# A minibinder for a ribonuclease inhibitor-like protein from Megalobrama amblycephala

Target sequence: MSFNDLQDSGVKLLSDGLKSPNCQLEKLRLCGCKVTDIGCGYLASALRSNPSHLRELDLRGNNLGESGVKMLSDLLNDPNCTLNKFMYVEQ

Starting binder: SKKAEALLLLAKALTIPDPEAGKKAADILNEALEDEDISEEEIEKKMKEAEAILEEAEKKSNQ

Predicted complex (target, then binder):
């Protein structure tokens, strides 16, 4: 019943919401929410394929791994993606 | 666990048929989720605010 086991499931639901044509969210902040490379995959898929207005993604305080970071950082170079700021390192 | 509940409510806010209400609710929850050290009391307060917005939007969708 602990939500810690559901954090990537929560991110999947958020990703489905980001695909919604009704979504007008411009900034998504999930700091310290136990997002992993699995959650990063969900977010990357949503942001490549939807009419999202999302410009900023803040995932500081999570353990994304090299794979997760790469998946989301690649979006900054994708001309079809609206994302222009991705934060994942606290420093 | 309040962060987990806030995430689920945020997901709901993104899908509702009233995009202005959805954005208002999502912005409130997003503000709460920006602070890693936010208290559970503060999260619950923000959740109540967001829930009220979504509840009003749901009434409109039932017309």
């Amino acid at each position: 019943m602990s939500f810690n086991d559901l954090q990537d499931s929560g991110v999947k639901l958020l990703s489905d919401g980001l695909k919604s044509p009704n979504c007008q969210l411009e900034k998504l902040r999930l700091c310290g929410c136990k997002v992993t490379d699995i959650g990063c995959g969900y977010l990357a898929s949503a942001l490549r394929s939807n009419p999202s207005h999302l410009r900023e993604l803040d995932l500081r305080g999570n353990n994304l791994g090299e794979s997760g970071v790469k998946m989301l950082s690649d979006l900054l170079n994708d001309p079809n993606c609206t994302l222009n700021k991705f934060m994942y390192v606290e420093q | 666990s309040k962060k987990a509940e806030a995430l689920l409510l945020l997901a709901k806010a993104l899908t509702i048929p009233d995009p202005e209400a959805g954005k208002k609710a999502a912005d409130i929850l997003n503000e709460a989720l920006e602070d890693e050290d936010i208290s559970e009391e503060e999260i619950e307060k923000k959740m109540k605010e967001a829930e009220a917005i979504l509840e009003e939007a749901e009434k409109k969708s039932n017309q």

All structures and binding outcomes here are computed predictions, not measurements.

## Where the binder's helices meet the target

Problem: What does Leu7Val/Leu33Asn do to the starting binder?

Solution: The variant ranks better and becomes the running best. In helix 1, Leu7 only grazes the target, whereas Val7 rests on target Gly10 and Leu30. In helix 2, Asn33 keeps the backbone hydrogen bond to target Cys31 and adds packing and a backbone-directed hydrogen bond at target Arg29. Either swap could be responsible.

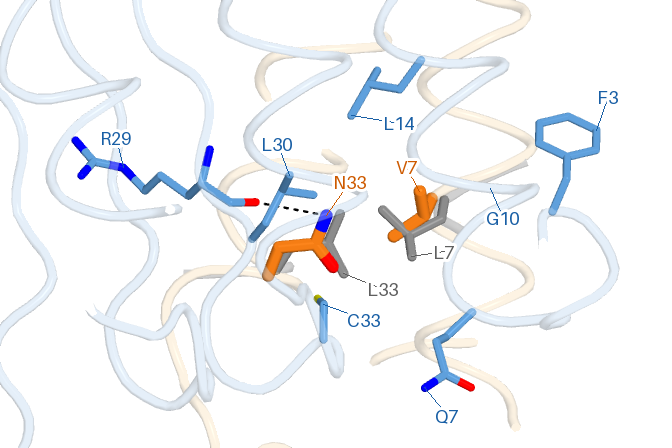
Leu7Val/Leu33Asn (old side chains gray, new orange) near target Gly10, Arg29 and Leu30 (blue). These views use one predicted model apiece and draw its polar contacts as dashes; a bond that most other predictions lack is treated as absent in the text.

Problem: How does Lys23Ser/Asn30Met fare?

Solution: It is expected to hurt. Ser23 gives up lysine's contact with target Gln24. Met30 still touches target Leu28, but its nonpolar side chain cannot replace asparagine's hydrogen bonds to the backbone of target Lys27 and Arg29. Several contacts with target Cys31 also vanish.

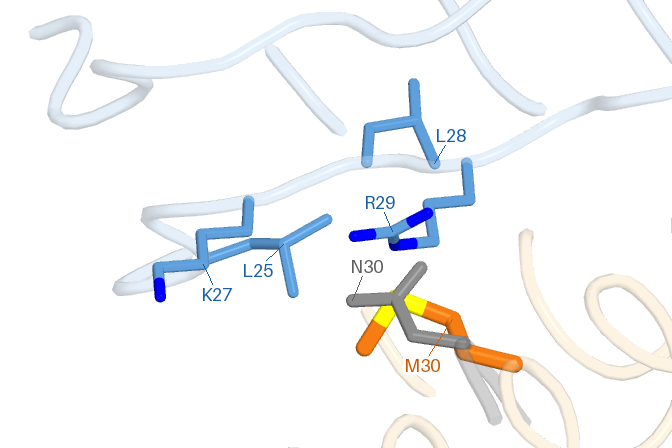
Asn30Met beside target Lys27, Leu28 and Arg29.

Problem: What comes of Val7Ile/Asp27Glu/Asn33Leu?

Solution: The trio is predicted to boost binding and is carried forward. One carbon larger than valine, Ile7 extends its packing to target Leu14 and Cys33. The restored Leu33 trades the target's Arg29 for its Leu30, while Glu27 makes no lasting contact. Binder Lys23 gains a salt bridge to target Glu26. Fuller hydrophobic packing is a plausible cause, though no swap is isolated.

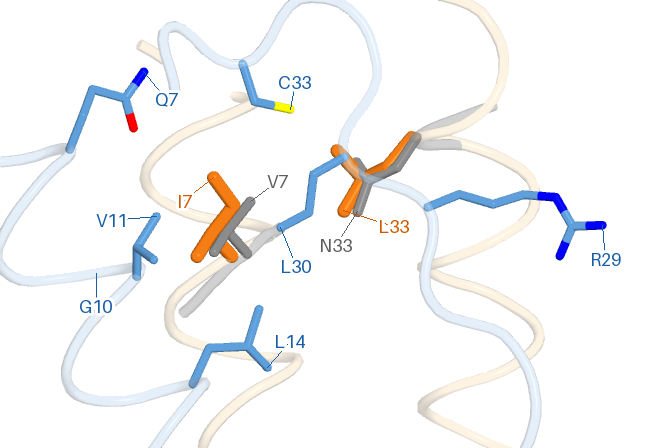
Val7Ile and Asn33Leu near target Leu14, Leu30 and Cys33.

Problem: Where does Thr15Asn/Leu33Ala stand against the running best?

Solution: It ranks worse. At the end of helix 1, Thr15 has a backbone hydrogen bond with target Asn22, which Asn15 only brushes. Ala33 touches target Arg29 but no longer reaches Leu30. Both losses may count.

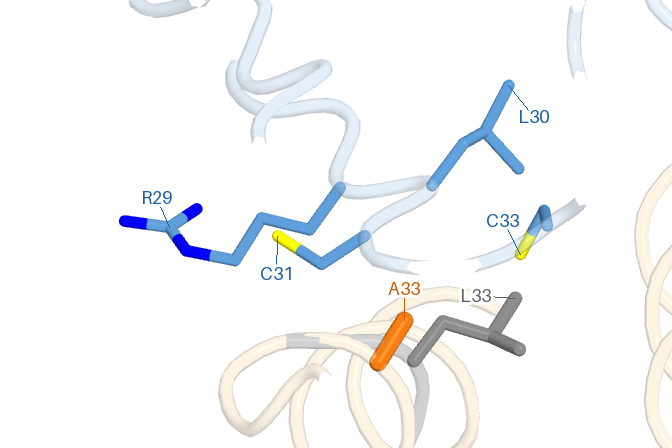
Leu33Ala beside target Arg29, Leu30 and Cys31.

Problem: What is the effect of Ile7Leu alone?

Solution: This swap is predicted to diminish binding. Isoleucine nestles against target Gly10, Leu14, Leu30 and Cys33, while leucine makes only glancing contact. The two are the same size, so branching close to the backbone probably fits this hollow better.

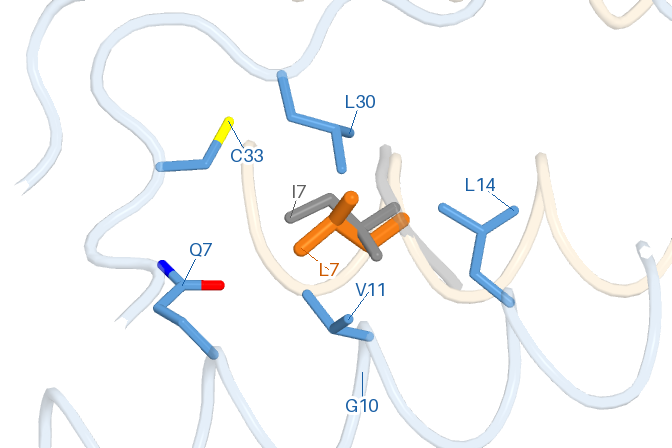
Ile7Leu among target Gly10, Leu14, Leu30 and Cys33.

## The binder's second helix and tail

Problem: What happens with Asn30Ser?

Solution: The variant ranks far better and takes over as the running best. Serine keeps the hydrogen bonds to the backbone of target Lys27 and Arg29 while shedding the contact with Leu28. Binder Glu34 gains a salt bridge to target Arg60. A shorter polar side chain may let the helix settle more comfortably against the target's strand.

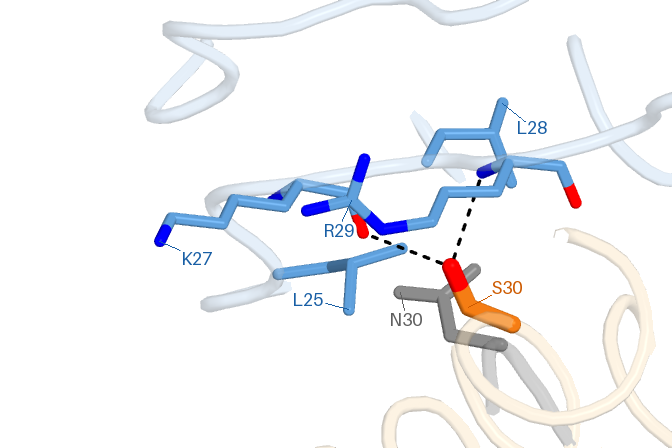
Asn30Ser beside target Lys27, Leu28 and Arg29.

Problem: Does Gln63Asn, at the binder's C-terminus, matter?

Solution: It is predicted to be harmful. Neither residue touches the target consistently, so the contacts do not explain this result.

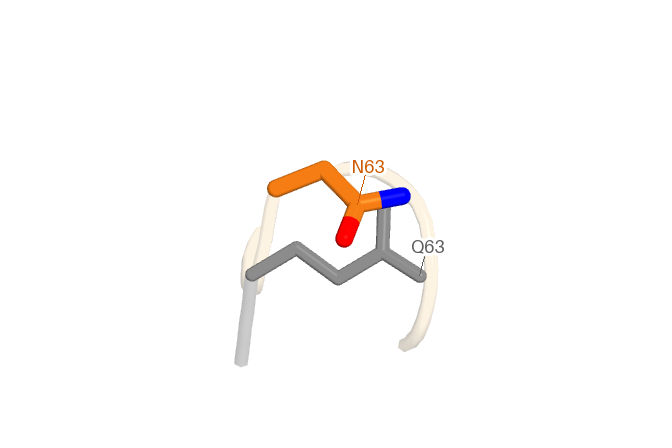
Gln63Asn, with no target residue close enough to draw.

Problem: What about Pro19Gln, early in helix 2?

Solution: It is expected to help, and the running best adopts it. Proline touches only target Gln24, whereas glutamine also reaches Asn22. A flexible polar side chain plausibly suits this polar target loop.

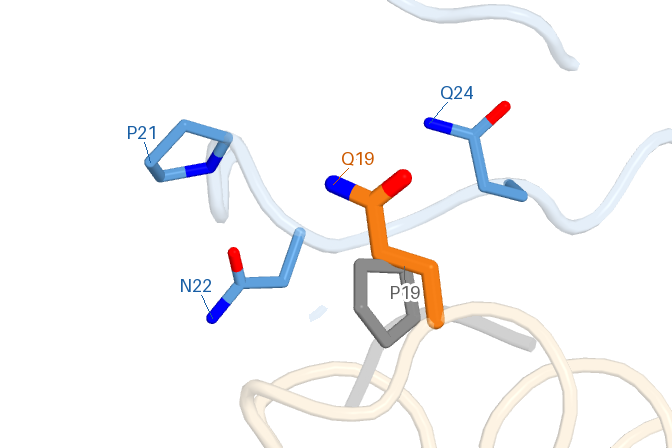
Pro19Gln near target Pro21, Asn22 and Gln24.

Problem: How does Leu33Ala do by itself?

Solution: It is predicted to be strongly deleterious. The backbone bond to target Cys31 survives, but a methyl group cannot reach target Leu30. Binder Ser30 also loses its bond to target Lys27, and binder Glu34 its bridge to target Arg60, suggesting that leucine helps position its neighbours.

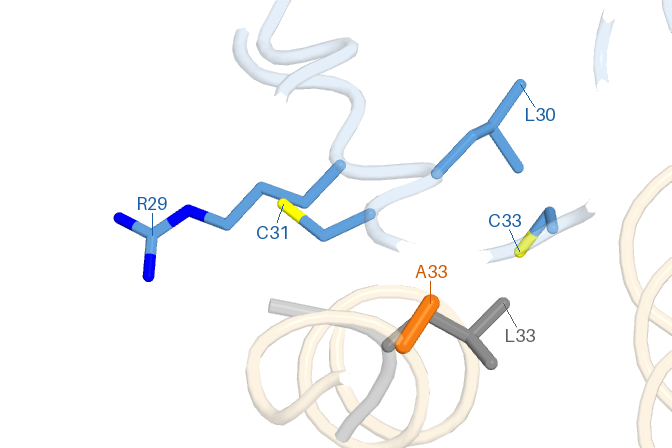
Leu33Ala near target Leu30 and Cys31.

Problem: What does Gln19Tyr change?

Solution: The variant ranks worse. Tyrosine lies against target Asn22 and Gln24 just as glutamine does, so the contacts offer no clear reason.

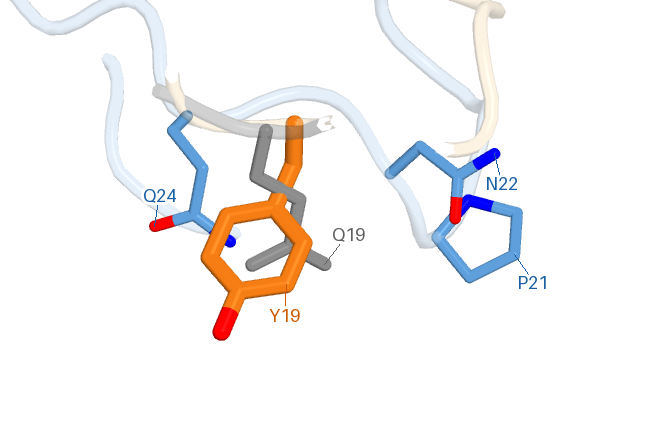
Gln19Tyr near target Asn22 and Gln24.

## The hydrophobic patch and nearby charges

Problem: How does Ile7Phe/Glu31Asp compare?

Solution: The pair is expected to hurt badly, and no reliable bound arrangement emerges. A phenyl ring may crowd the space Ile7 fills over target Gly10, and aspartate may be too short for Glu31's salt bridge to target Arg29. Their shares cannot be separated.

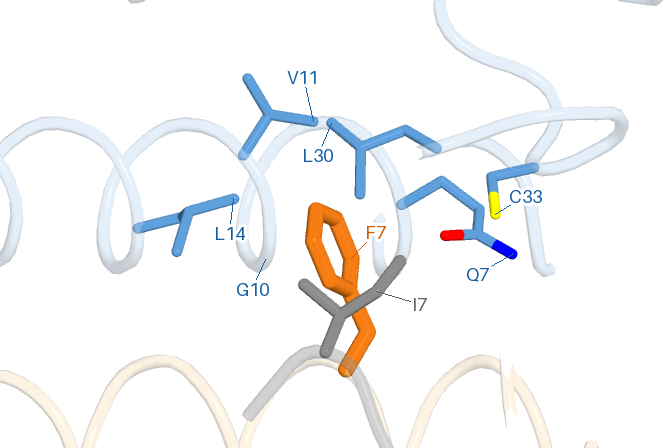
Ile7Phe near target Gly10, Leu14 and Leu30.

Problem: What follows from Leu14Ala/Glu34Asp?

Solution: This variant ranks far worse, and its placement on the target is uncertain. Binder Leu14 normally covers target Leu14, Gly17, Leu18, Cys23 and Leu25, while Glu34 bridges target Arg29 and Arg60. Shortening either could remove an anchor.

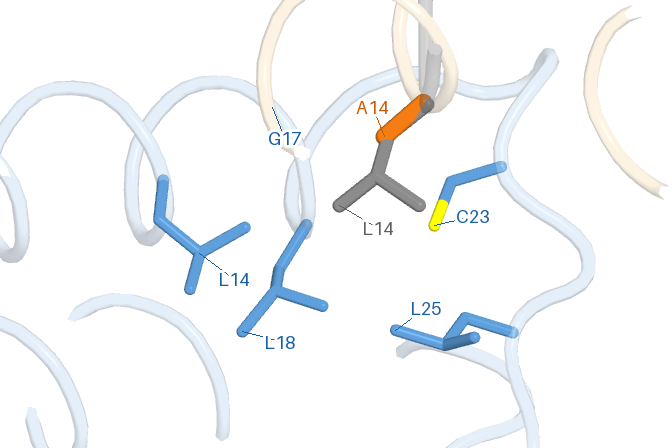
Leu14Ala facing target Leu14, Gly17, Leu18, Cys23 and Leu25.

Problem: What is the outcome of Ile7Leu/Ala11Ser/Ser30Gln?

Solution: Together they are predicted to diminish binding sharply. Leu7 loses target Leu14 and Cys33. Ser11 bonds to the backbone of target Leu13 but gives up alanine's packing on target Leu14. Gln30 keeps both strand hydrogen bonds and presses on target Leu28, as asparagine did. Binder Lys23 also loses its contacts. Only Ile7Leu has been seen to hurt alone.

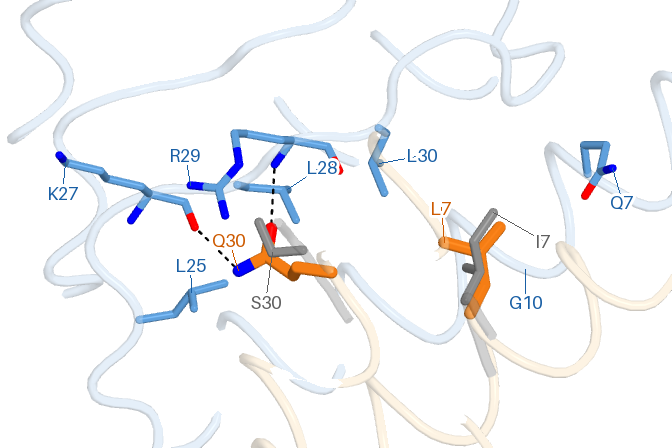
Ile7Leu and Ser30Gln near target Gly10, Lys27, Leu28, Arg29 and Leu30.

Problem: What does Leu33Ile do?

Solution: It is predicted to be very harmful. Ile33 keeps neither the packing on target Leu30 nor the backbone bond to Cys31, and binder Lys3 loses its bonds to target Cys31 and Gly32. The early branching favored at binder position 7 seems to misfit here.

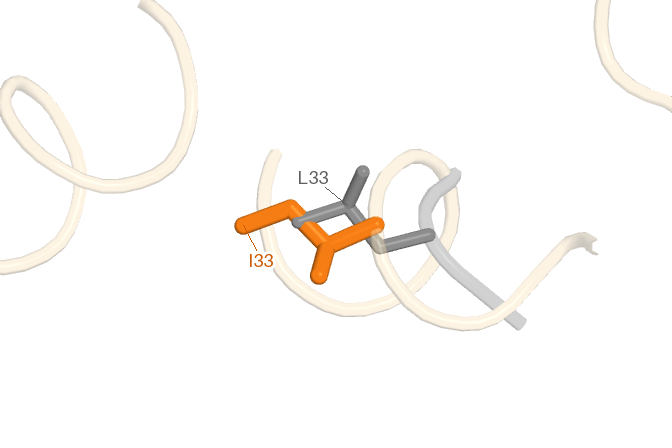
Leu33Ile, with the old binder laid onto the new pose and no target residue close enough to draw.

Problem: How is Ile7Met/Glu36Met judged?

Solution: It ranks far worse. Unbranched Met7 touches target Val11 and Leu30 but abandons Gly10, Leu14 and Cys33. In the loop after helix 2, Met36 stays on target Cys31 and removes a like-charge pairing with target Glu90, yet any relief is evidently outweighed. The bridge from binder Lys23 to target Glu26 also disappears.

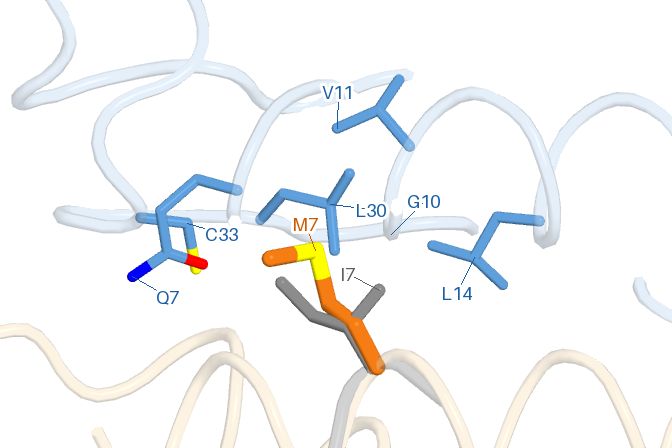
Ile7Met among target Gly10, Val11, Leu14 and Leu30.

## Around the target's Arg29 and Cys31

Problem: What happens with Lys3Gln, early in helix 1?

Solution: It is expected to hurt. Lysine donates hydrogen bonds to the backbone of target Cys31 and Gly32, but glutamine keeps only the one to Gly32. A long, charged side chain probably serves these carbonyls better.

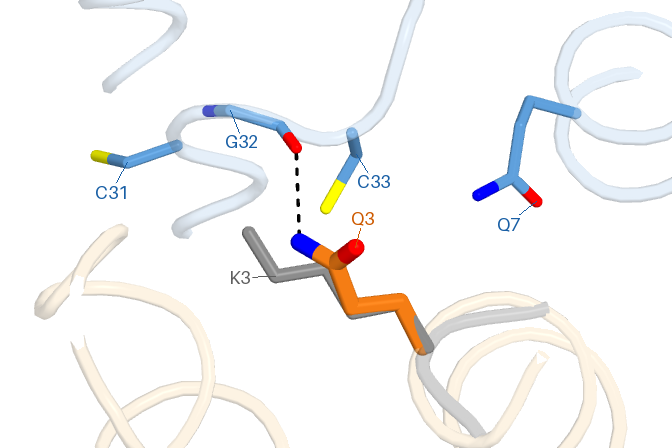
Lys3Gln near target Cys31 and Gly32.

Problem: What results from Glu31Val/Glu34Arg?

Solution: The pair is predicted to be highly deleterious, leaving no trustworthy model of the complex. Both glutamates pair with target Arg29, and Glu34 also with Arg60. Valine removes one negative charge and arginine reverses the other, likely turning attraction into repulsion despite the target's nearby Asp58.

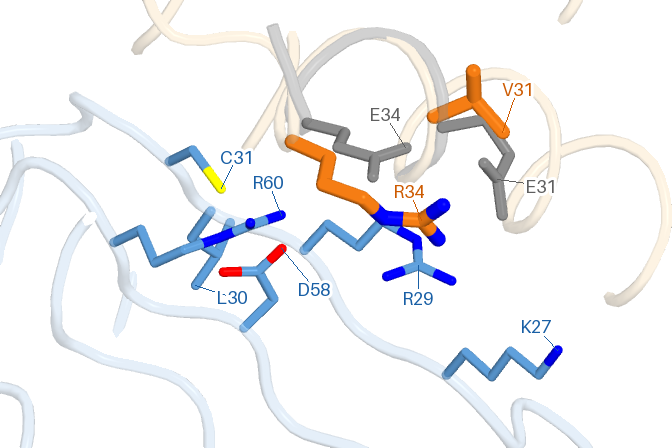
Glu31Val/Glu34Arg, laid onto the earlier design's pose, near target Arg29, Asp58 and Arg60.

Problem: How does Glu36Asn fare?

Solution: The variant ranks worse. Asparagine removes the negative charge near target Glu90 but only skims target Cys31, on which glutamate rests. That packing may be worth more than the repulsion costs.

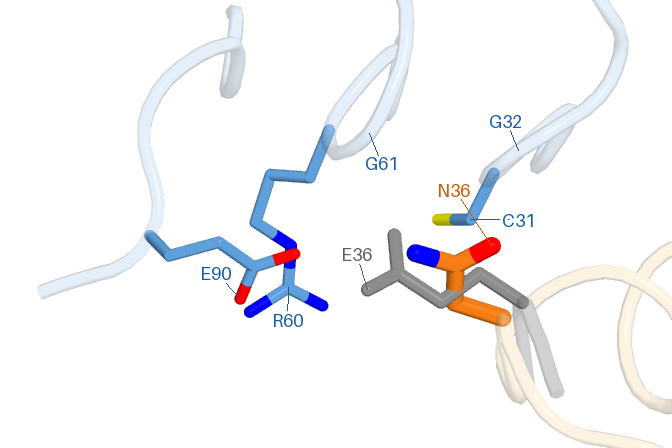
Glu36Asn near target Cys31, Gly32 and Glu90.

Problem: What is the effect of Leu33Phe?

Solution: It is predicted to diminish binding. The ring keeps leucine's contacts and adds target Arg29 and Cys33, but binder Glu34 loses its bridge to target Arg29, and binder Lys3 its bond to target Cys31. The extra bulk seems to disturb these polar partners.

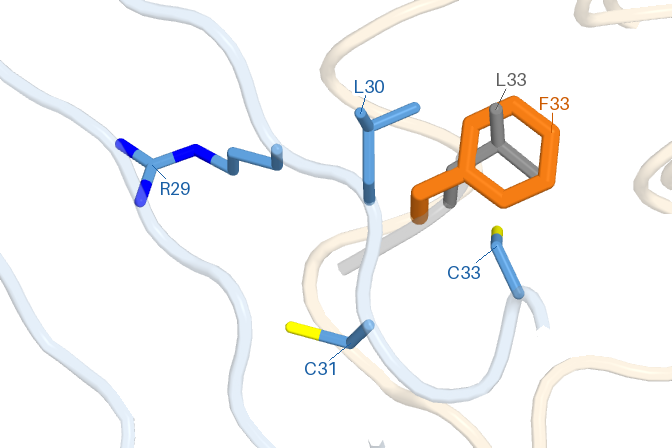
Leu33Phe among target Arg29, Leu30, Cys31 and Cys33.

## What the target wants

The best design overall carries Leu7Ile/Pro19Gln/Asp27Glu/Asn30Ser. It ranks far better than the start, and its interface is predicted with confidence.

Final binder: SKKAEAILLLAKALTIPDQEAGKKAAEILSEALEDEDISEEEIEKKMKEAEAILEEAEKKSNQ

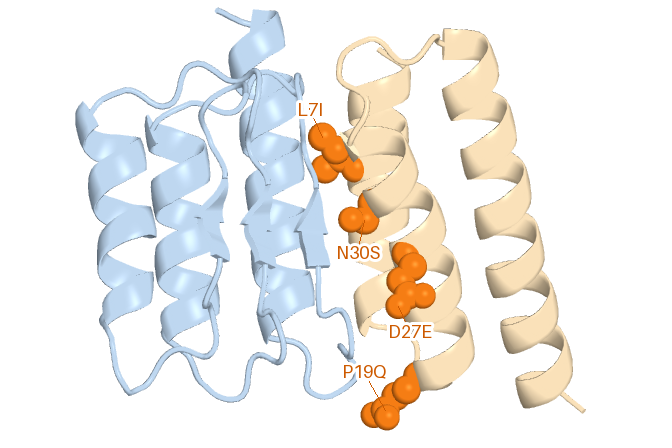
The final complex, with the target pale blue, the binder pale orange and side chains that differ from the start as orange spheres.

The predictions favor precisely shaped hydrophobic side chains: isoleucine at binder position 7, over target Gly10, and leucine at 33, against target Leu30. Binder Leu10, Ala11 and Leu14 extend this packing along the target's helix. At binder position 30 they favor a small hydrogen-bonding side chain, serine, facing the backbone of the target's strand.

Around this core, the favored binder has Lys3 for the backbone of target Cys31 and Gly32, Gln19 for the Asn22 and Gln24 loop, Lys23 for Glu26, Glu36 on Cys31, and Glu31 and Glu34 for the target's arginines. Support for Ala11, Leu14, Lys23, Glu31 and Glu34 comes only from contacts and combined swaps, and Leu10 is untested.

The predictions argue against leucine at binder position 7, tyrosine at 19, and alanine, isoleucine or phenylalanine at 33. More tentatively, they discourage long side chains at 30 and shortening or removing the acids that face target Arg29 and Arg60.